# Fitting a helical minibinder to an F5/8 type C domain

A site built mostly from loops, with aromatic side chains lying among charged and polar ones, poses an awkward chemical problem. A binder has to cover the greasy parts without stripping water from polar groups that it cannot pair. Here the site belongs to an F5/8 type C domain-containing protein from Bdelloidea, and the binder is 65 residues long.

Target sequence: MTLTESNAFVSMTSSADQDYPPSNILDPNDKVFWMTTGLYPQEFIITFKEPIEFRQIRFVTTNVKRFVMFTTSNQEPKNFETILEKTLSNNENNLQVTDFTLDRSIDVRYLKCVILAAYDSFSSVHSLKFDAENSRTGKKY

Starting binder: SKEELIKEIKKILKENGIKKMKTKNGVVDADKITIEEVKTALDSLTEKLRRALIKLLVKIIKSRQ

The predicted pose of the binder on its target:
Amino acid sequence: MTLTESNAFVSMTSSADQDYPPSNILDPNDKVFWMTTGLYPQEFIITFKEPIEFRQIRFVTTNVKRFVMFTTSNQEPKNFETILEKTLSNNENNLQVTDFTLDRSIDVRYLKCVILAAYDSFSSVHSLKFDAENSRTGKKY
Amino acid sequence: SKEELIKEIKKILKENGIKKMKTKNGVVDADKITIEEVKTALDSLTEKLRRALIKLLVKIIKSRQ
């Protein structure tokens, strides 16, 4: 069961092409992807219908050089706090896998990812996955 | 047909009057440009042209994965 079917959707992107849409970021098939088509920075926001708690993420991309992830537990998408900022190696079109563990679990209603820089004029986001639980019920996703 | 997709990229560049492109390796002639060069050189193009070329590049690059 994926987050996209019950609790999560990509609510904003800075650019998209319908052949490679932003909903692919949350698709369990990591062979599909969101393709950026605009100039950097490029960004997307995930909205959780009910807040989640997570500690670990896996982020799968191509051609990303630097990104920042922000979260907020506010009811509105404001007052974002940085949870991860990272420079990735140039894997020359191969997948870049970022596994990251926070010091402690956090509650999240919105996640914003900003791709600050890339190795090419475009990049792809194949997957963003969490060890997520519903903050209210404790349901694991 | 990787070779057919590369020819299509060059054709689109020529049709849009683009003779030289600034790549991460310097300025190169559009009729001699490689895939590795063109994929770094799209920022100065219009959004429409950039999207068209990116879609062709994705077909070439992602087909190997």

All structures and binding effects described here are computed predictions, and none has been measured.

At the start, binder helix 3 lays I54, L57 and V58 across a patch formed by target Y20, F33, M35 and F122. Binder R51 and K55 pair with target aspartates, while helix 2 meets target D120 and S121. Each candidate makes its replacements in the baseline, meaning the best binder so far, and is compared with it.

## 1. A41->I

Predicted affinity decreases sharply with A41->I. The alanine, in helix 2, only grazes target S121, and the isoleucine version has no reliable placement on the target. A bulky, branched side chain may not fit here, though so faint a contact explains little.

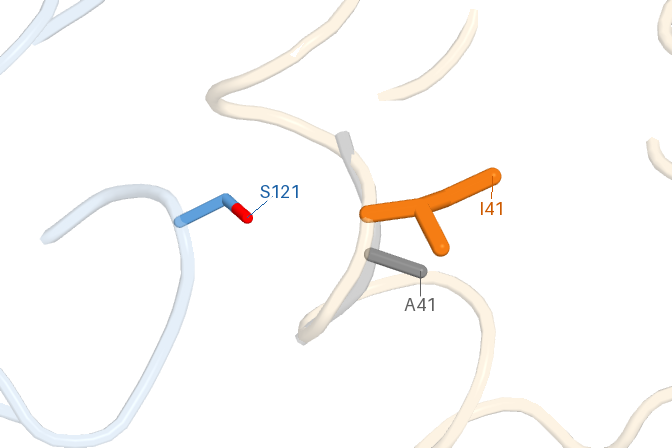
A41->I laid onto the earlier pose, with the old side chain in gray, the new one in orange and target S121 in blue. The close-ups each come from a single predicted structure, whose polar contacts are dashed; the text counts only contacts that most of the models share.

## 2. I61->V

I61->V brings a large decrease in predicted affinity. The helix 3 isoleucine rests against target N93, whereas valine leaves the binding arrangement uncertain. Only one carbon is removed, which suggests that the starting interface has little packing to spare here.

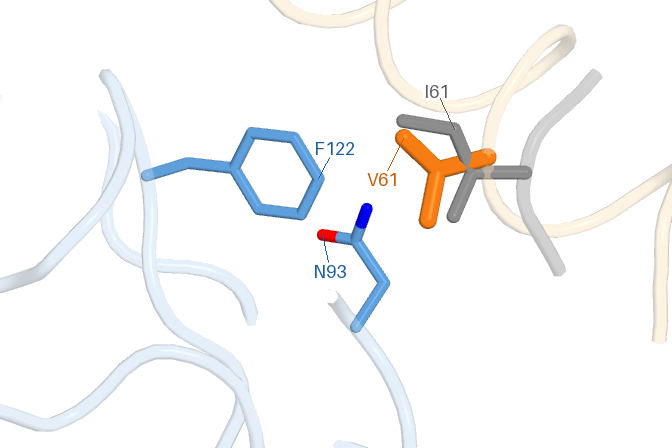
I61->V beside target N93 and F122.

## 3. K62->I

With K62->I, predicted affinity increases. The helix 3 lysine lies against target F33 and hydrogen-bonds to target T62, S124 and H126. Isoleucine gives up those bonds and nestles against target K31, F33 and H126. A plausible reading is that the bonds do not repay the cost of partly burying a charge, so a nonpolar group does better.

The binder also shifts. Its K39 and L42 lose backbone hydrogen bonds to target S121, while its L42 reaches target F122, its R51 meets target M35 and its E36 bonds to target N93. Some of the gain may come from this reseating. K62->I is carried forward.

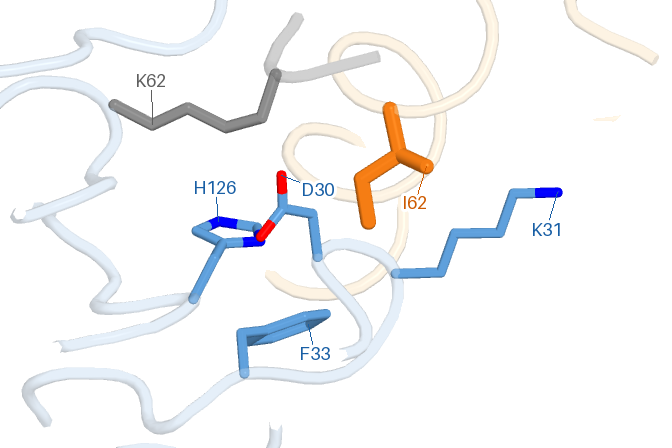
K62->I near target D30, K31, F33 and H126, with the old binder laid onto the new pose.

## 4. I35->A

I35->A leaves predicted affinity essentially unchanged. This helix 2 isoleucine just brushes target N93, and alanine makes no lasting contact. Binder K39 also loses its hydrogen bond to target N93, so both interactions look dispensable. The baseline keeps I35.

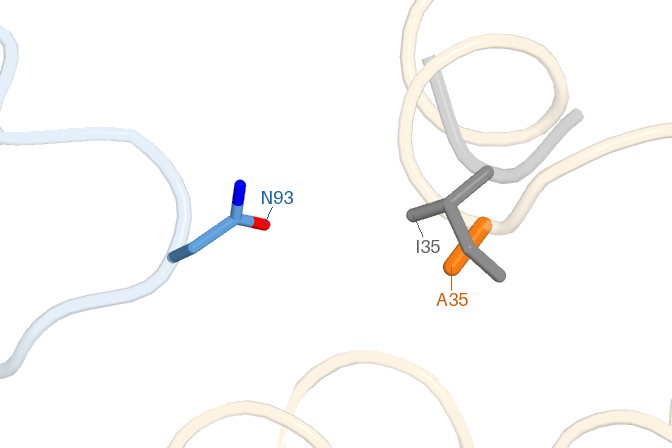
I35->A beside target N93.

## 5. R50->Q and L57->G

Combining R50->Q with L57->G decreases predicted affinity steeply. In baseline helix 3, R50 skims target T37 and S121, and L57 leans on target F122. The candidate finds no dependable binding position. Glycine removes a nonpolar side chain and tends to destabilize helices, while glutamine removes a charge, so either could be responsible.

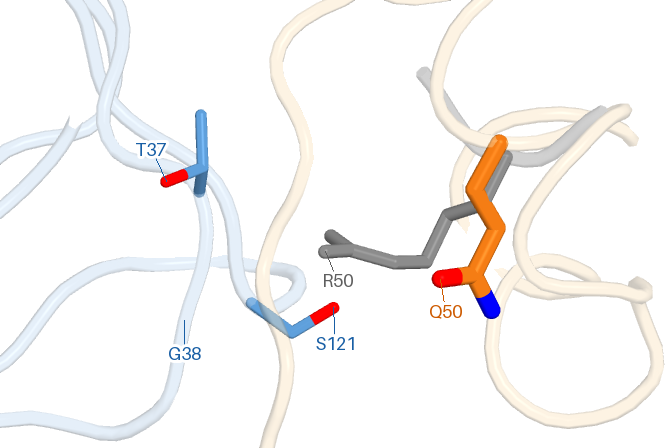
R50->Q laid onto the earlier pose, near target T37, G38 and S121.

## 6. R50->L and I62->K

The pair R50->L and I62->K produces a large decrease in predicted affinity. The light contact of binder R50 with target T37 and S121, and the packing of binder I62 against target K31, F33 and H126, give way to an uncertain complex. Lysine reverses the favorable replacement of candidate 3, which probably contributes, but the leucine's share is unknown.

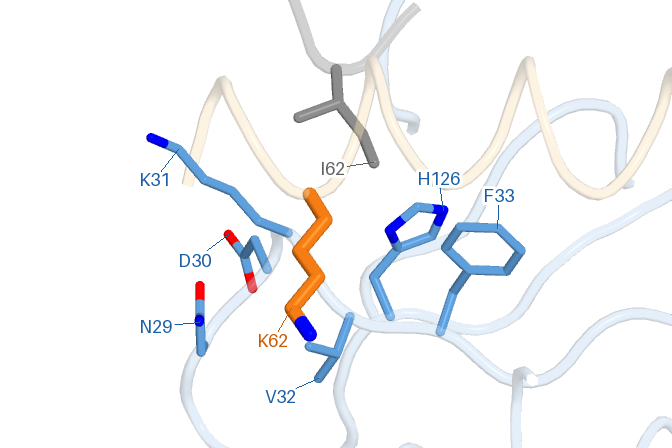
I62->K laid onto the earlier pose, with target residues including K31, F33 and H126.

## 7. I54->R

After I54->R, predicted affinity decreases greatly. The helix 3 isoleucine sits against target M35 and F122, and the arginine version cannot be placed with confidence. A thioether and a phenyl ring suit a hydrocarbon neighbor, and probably offer a long, charged side chain too little in exchange for its water.

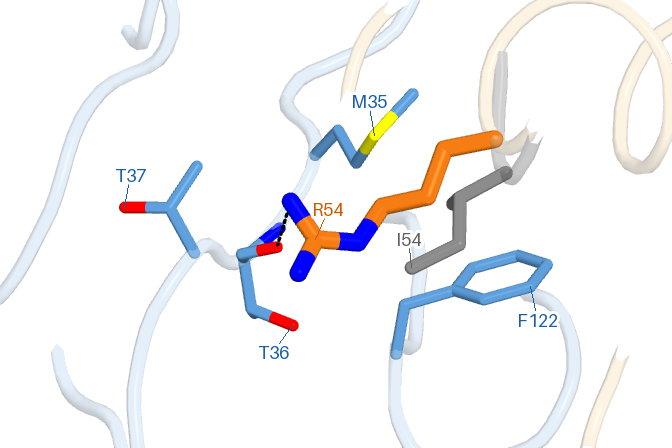
I54->R among target M35, T36, T37 and F122.

## 8. R64->Y

Predicted affinity stays about level with R64->Y. At the end of helix 3, both side chains lie against target N93, so the charge seems unnecessary. Binder Q65 gains a hydrogen bond to that asparagine's backbone as binder E36 and K39 lose their bonds to the residue, perhaps an even trade. The replacement is not kept.

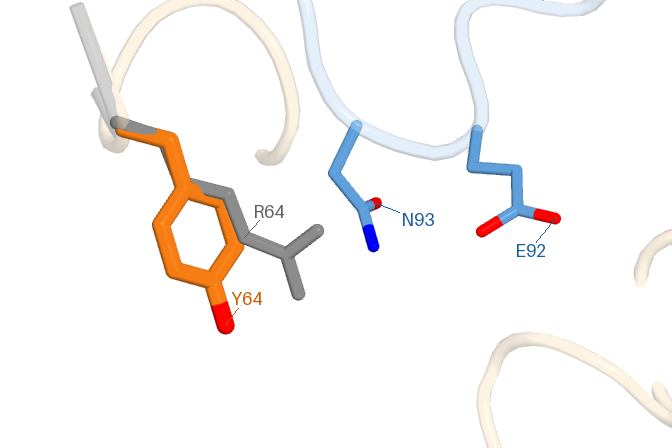
R64->Y beside target E92 and N93.

## 9. K55->R and K59->M

Together, K55->R and K59->M decrease predicted affinity. In helix 3, K55 forms salt bridges with target D17 and D19 and lies along target Y20 and M35. Arginine touches and hydrogen-bonds to that tyrosine but loses the salt bridges, despite keeping the charge. Binder K59 also hydrogen-bonds to target Y20, whereas methionine holds no stable contact. Either polar loss could explain the result.

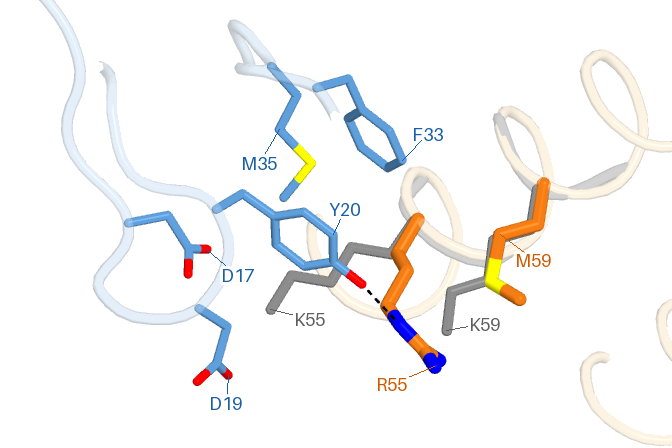
K55->R and K59->M with target D17, D19, Y20, F33 and M35.

## 10. I62->Y

I62->Y sharply decreases predicted affinity. Isoleucine fits against target K31, F33 and H126, but tyrosine finds no consistent partner. The binder moves, regaining backbone hydrogen bonds from helix 2 to target S121 and losing the contacts that its E36, L42 and R51 pick up in candidate 3. The ring is probably too large for the spot that isoleucine fills.

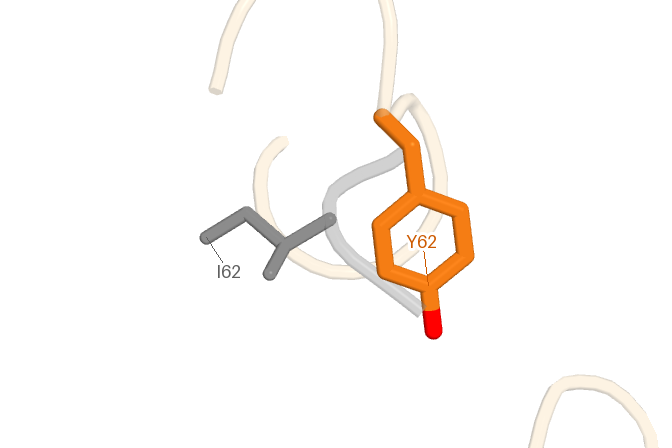
I62->Y with the old binder laid onto the new pose and no target residue near enough to draw.

## 11. R51->H and I61->S

With R51->H and I61->S, both in helix 3, the decrease in predicted affinity is large. Binder R51 forms a salt bridge with target D17, bonds to the backbone of target A16 and lies over target M35 and T37. Binder I61 fits against target T62, N93, N94 and L95. No clear binding mode survives the replacements. Histidine is shorter and mostly neutral, and serine is small and polar, so both may contribute.

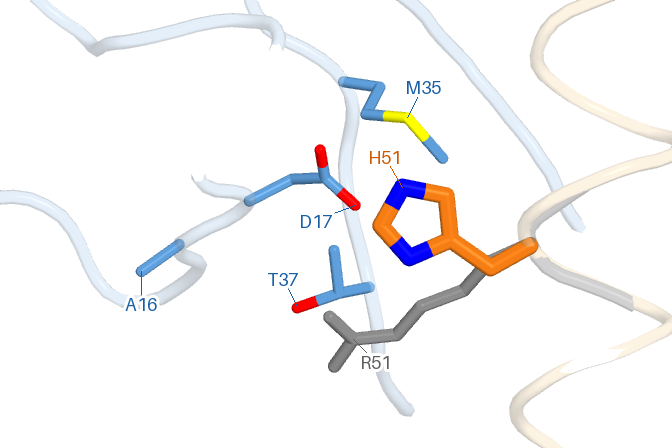
R51->H laid onto the earlier pose, near target A16, D17, M35 and T37.

## 12. I61->V and R64->Q

Pairing I61->V with R64->Q increases predicted affinity. Valine keeps the isoleucine's contacts with target T62, N93, N94 and L95, while glutamine touches target N93 more lightly than arginine does. Binder E36 and K39 lose their hydrogen bonds to target N93, but binder K39 and Q65 now bond to the target backbone at E92 and N93, respectively.

The same valine is very costly in candidate 2, so context matters. The pose adopted after K62->I may accommodate it, or Q64 may compensate, and neither new replacement can be credited alone. Both join the baseline.

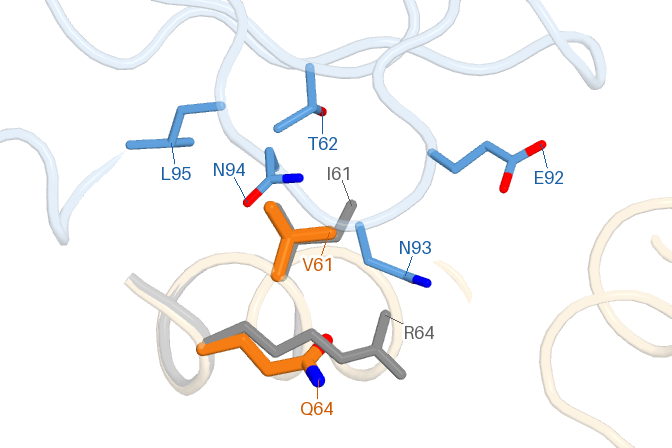
I61->V and R64->Q with target T62, E92, N93, N94 and L95.

## 13. R51->E

Predicted affinity decreases drastically with R51->E. The arginine engages target A16, D17, M35 and T37, while the glutamate version has no trustworthy docked position. The likely cause is that a salt bridge to target D17 becomes a repulsion, and glutamate also cannot donate the hydrogen bond to the target backbone.

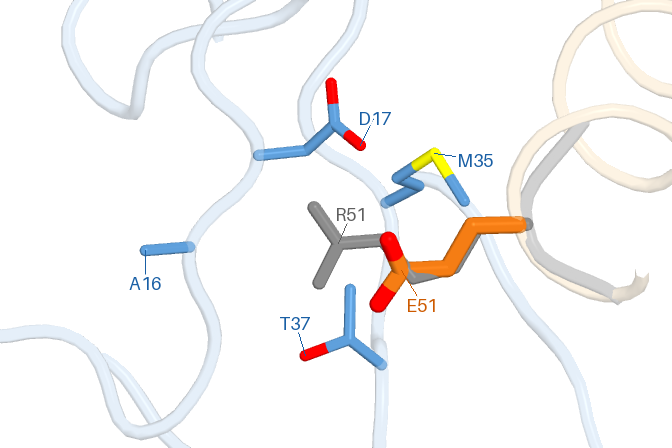
R51->E laid onto the earlier pose, facing target A16, D17, M35 and T37.

## 14. R50->F and I62->E

R50->F plus I62->E gives a steep decrease in predicted affinity. In this baseline, binder R50 hydrogen-bonds to the backbone of target S121, and binder I62 still covers target K31, F33 and H126. The candidate's placement is unresolved. Phenylalanine cannot make that bond, and a carboxylate probably suits the aromatic surface poorly, but the effects cannot be separated.

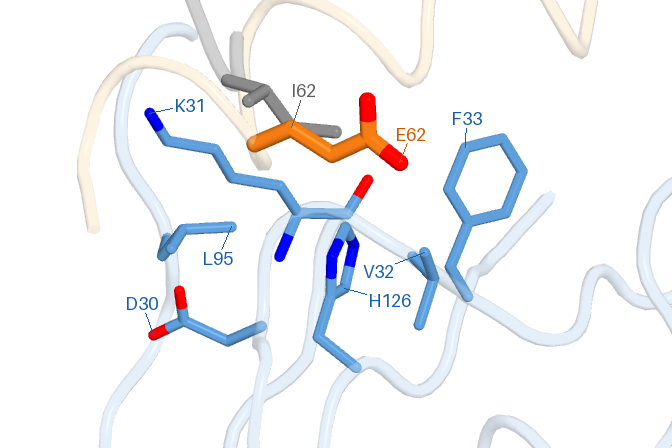
I62->E laid onto the earlier pose, with target residues including D30, K31, F33 and H126.

## 15. R50->M and Q64->W

When R50->M accompanies Q64->W, predicted affinity decreases greatly. The baseline's R50 bonds to target S121 and its Q64 grazes target N93, but this candidate yields no convincing complex. Methionine's side chain cannot donate a hydrogen bond, and tryptophan may crowd the target loop. The tolerance for tyrosine in candidate 8 points tentatively toward binder position 50.

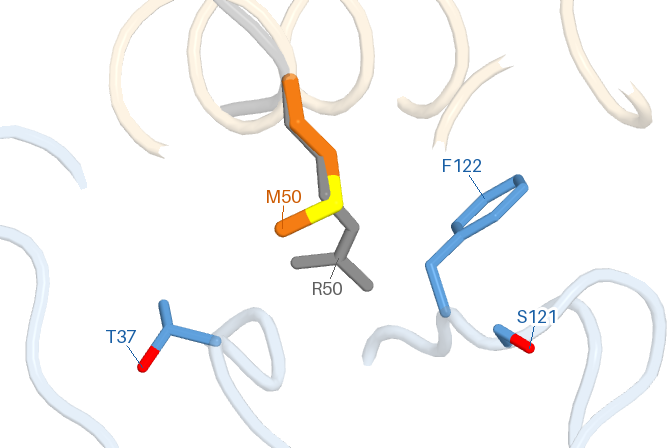
R50->M laid onto the earlier pose, near target T37, S121 and F122.

## 16. R50->L and R51->E

R50->L with R51->E decreases predicted affinity by a wide margin. The arginines that reach target S121 and D17 are both gone, and the binder has no well-defined seat. R51->E is already very damaging alone, so this says little about the leucine.

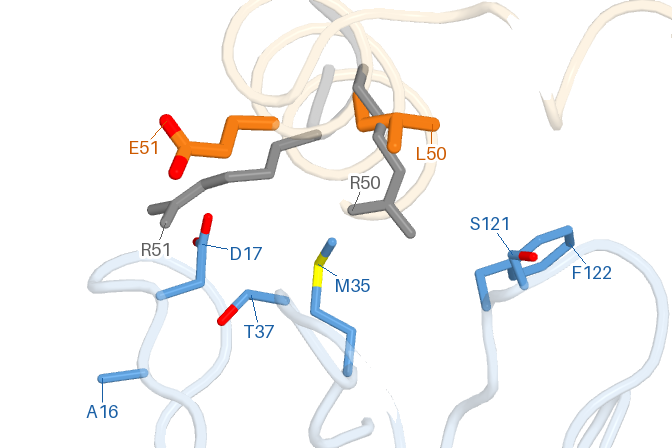
R51->E and R50->L laid onto the earlier pose, with target A16, D17, M35, T37, S121 and F122.

## What this target wants from a binder

The best design is candidate 12, which carries I61->V, K62->I and R64->Q. Its predicted affinity is higher than that of the starting binder, and its interface is modelled with confidence.

Final binder: SKEELIKEIKKILKENGIKKMKTKNGVVDADKITIEEVKTALDSLTEKLRRALIKLLVKIVISQQ

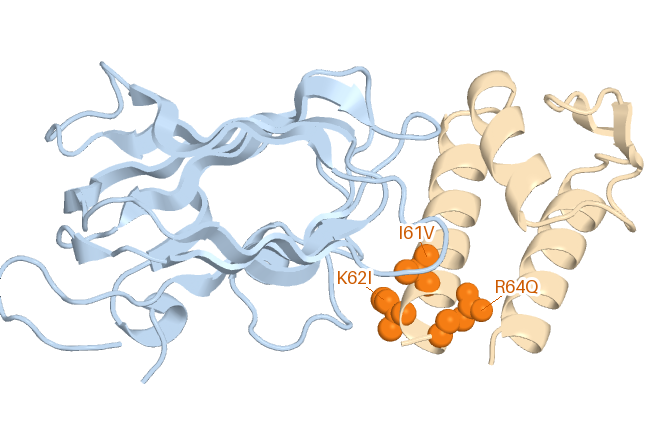
The final complex, with the target in pale blue, the binder in pale orange and the side chains that differ from the start as orange spheres.

The predictions favor a helix with an aliphatic face: binder I54, L57 and V58, helped by L42 from helix 2, over target F33, M35 and F122. At binder position 62 they prefer isoleucine to lysine or tyrosine. Binder position 61 takes a branched nonpolar residue against the target's N93 to L95 loop, with valine favored only in the design that also has I62 and Q64.

Around that face, they favor positive charge directed at target D17 and D19. The evidence is clearest for binder R51, while binder K55 and K59 are supported only as a pair. Binder R50 is prudent to keep, although it is never replaced alone. Binder positions 35 and 64 show some freedom.

The predictions argue against a charged side chain like arginine at binder position 54, an acid at 51, isoleucine's bulk at 41 and a large ring at 62.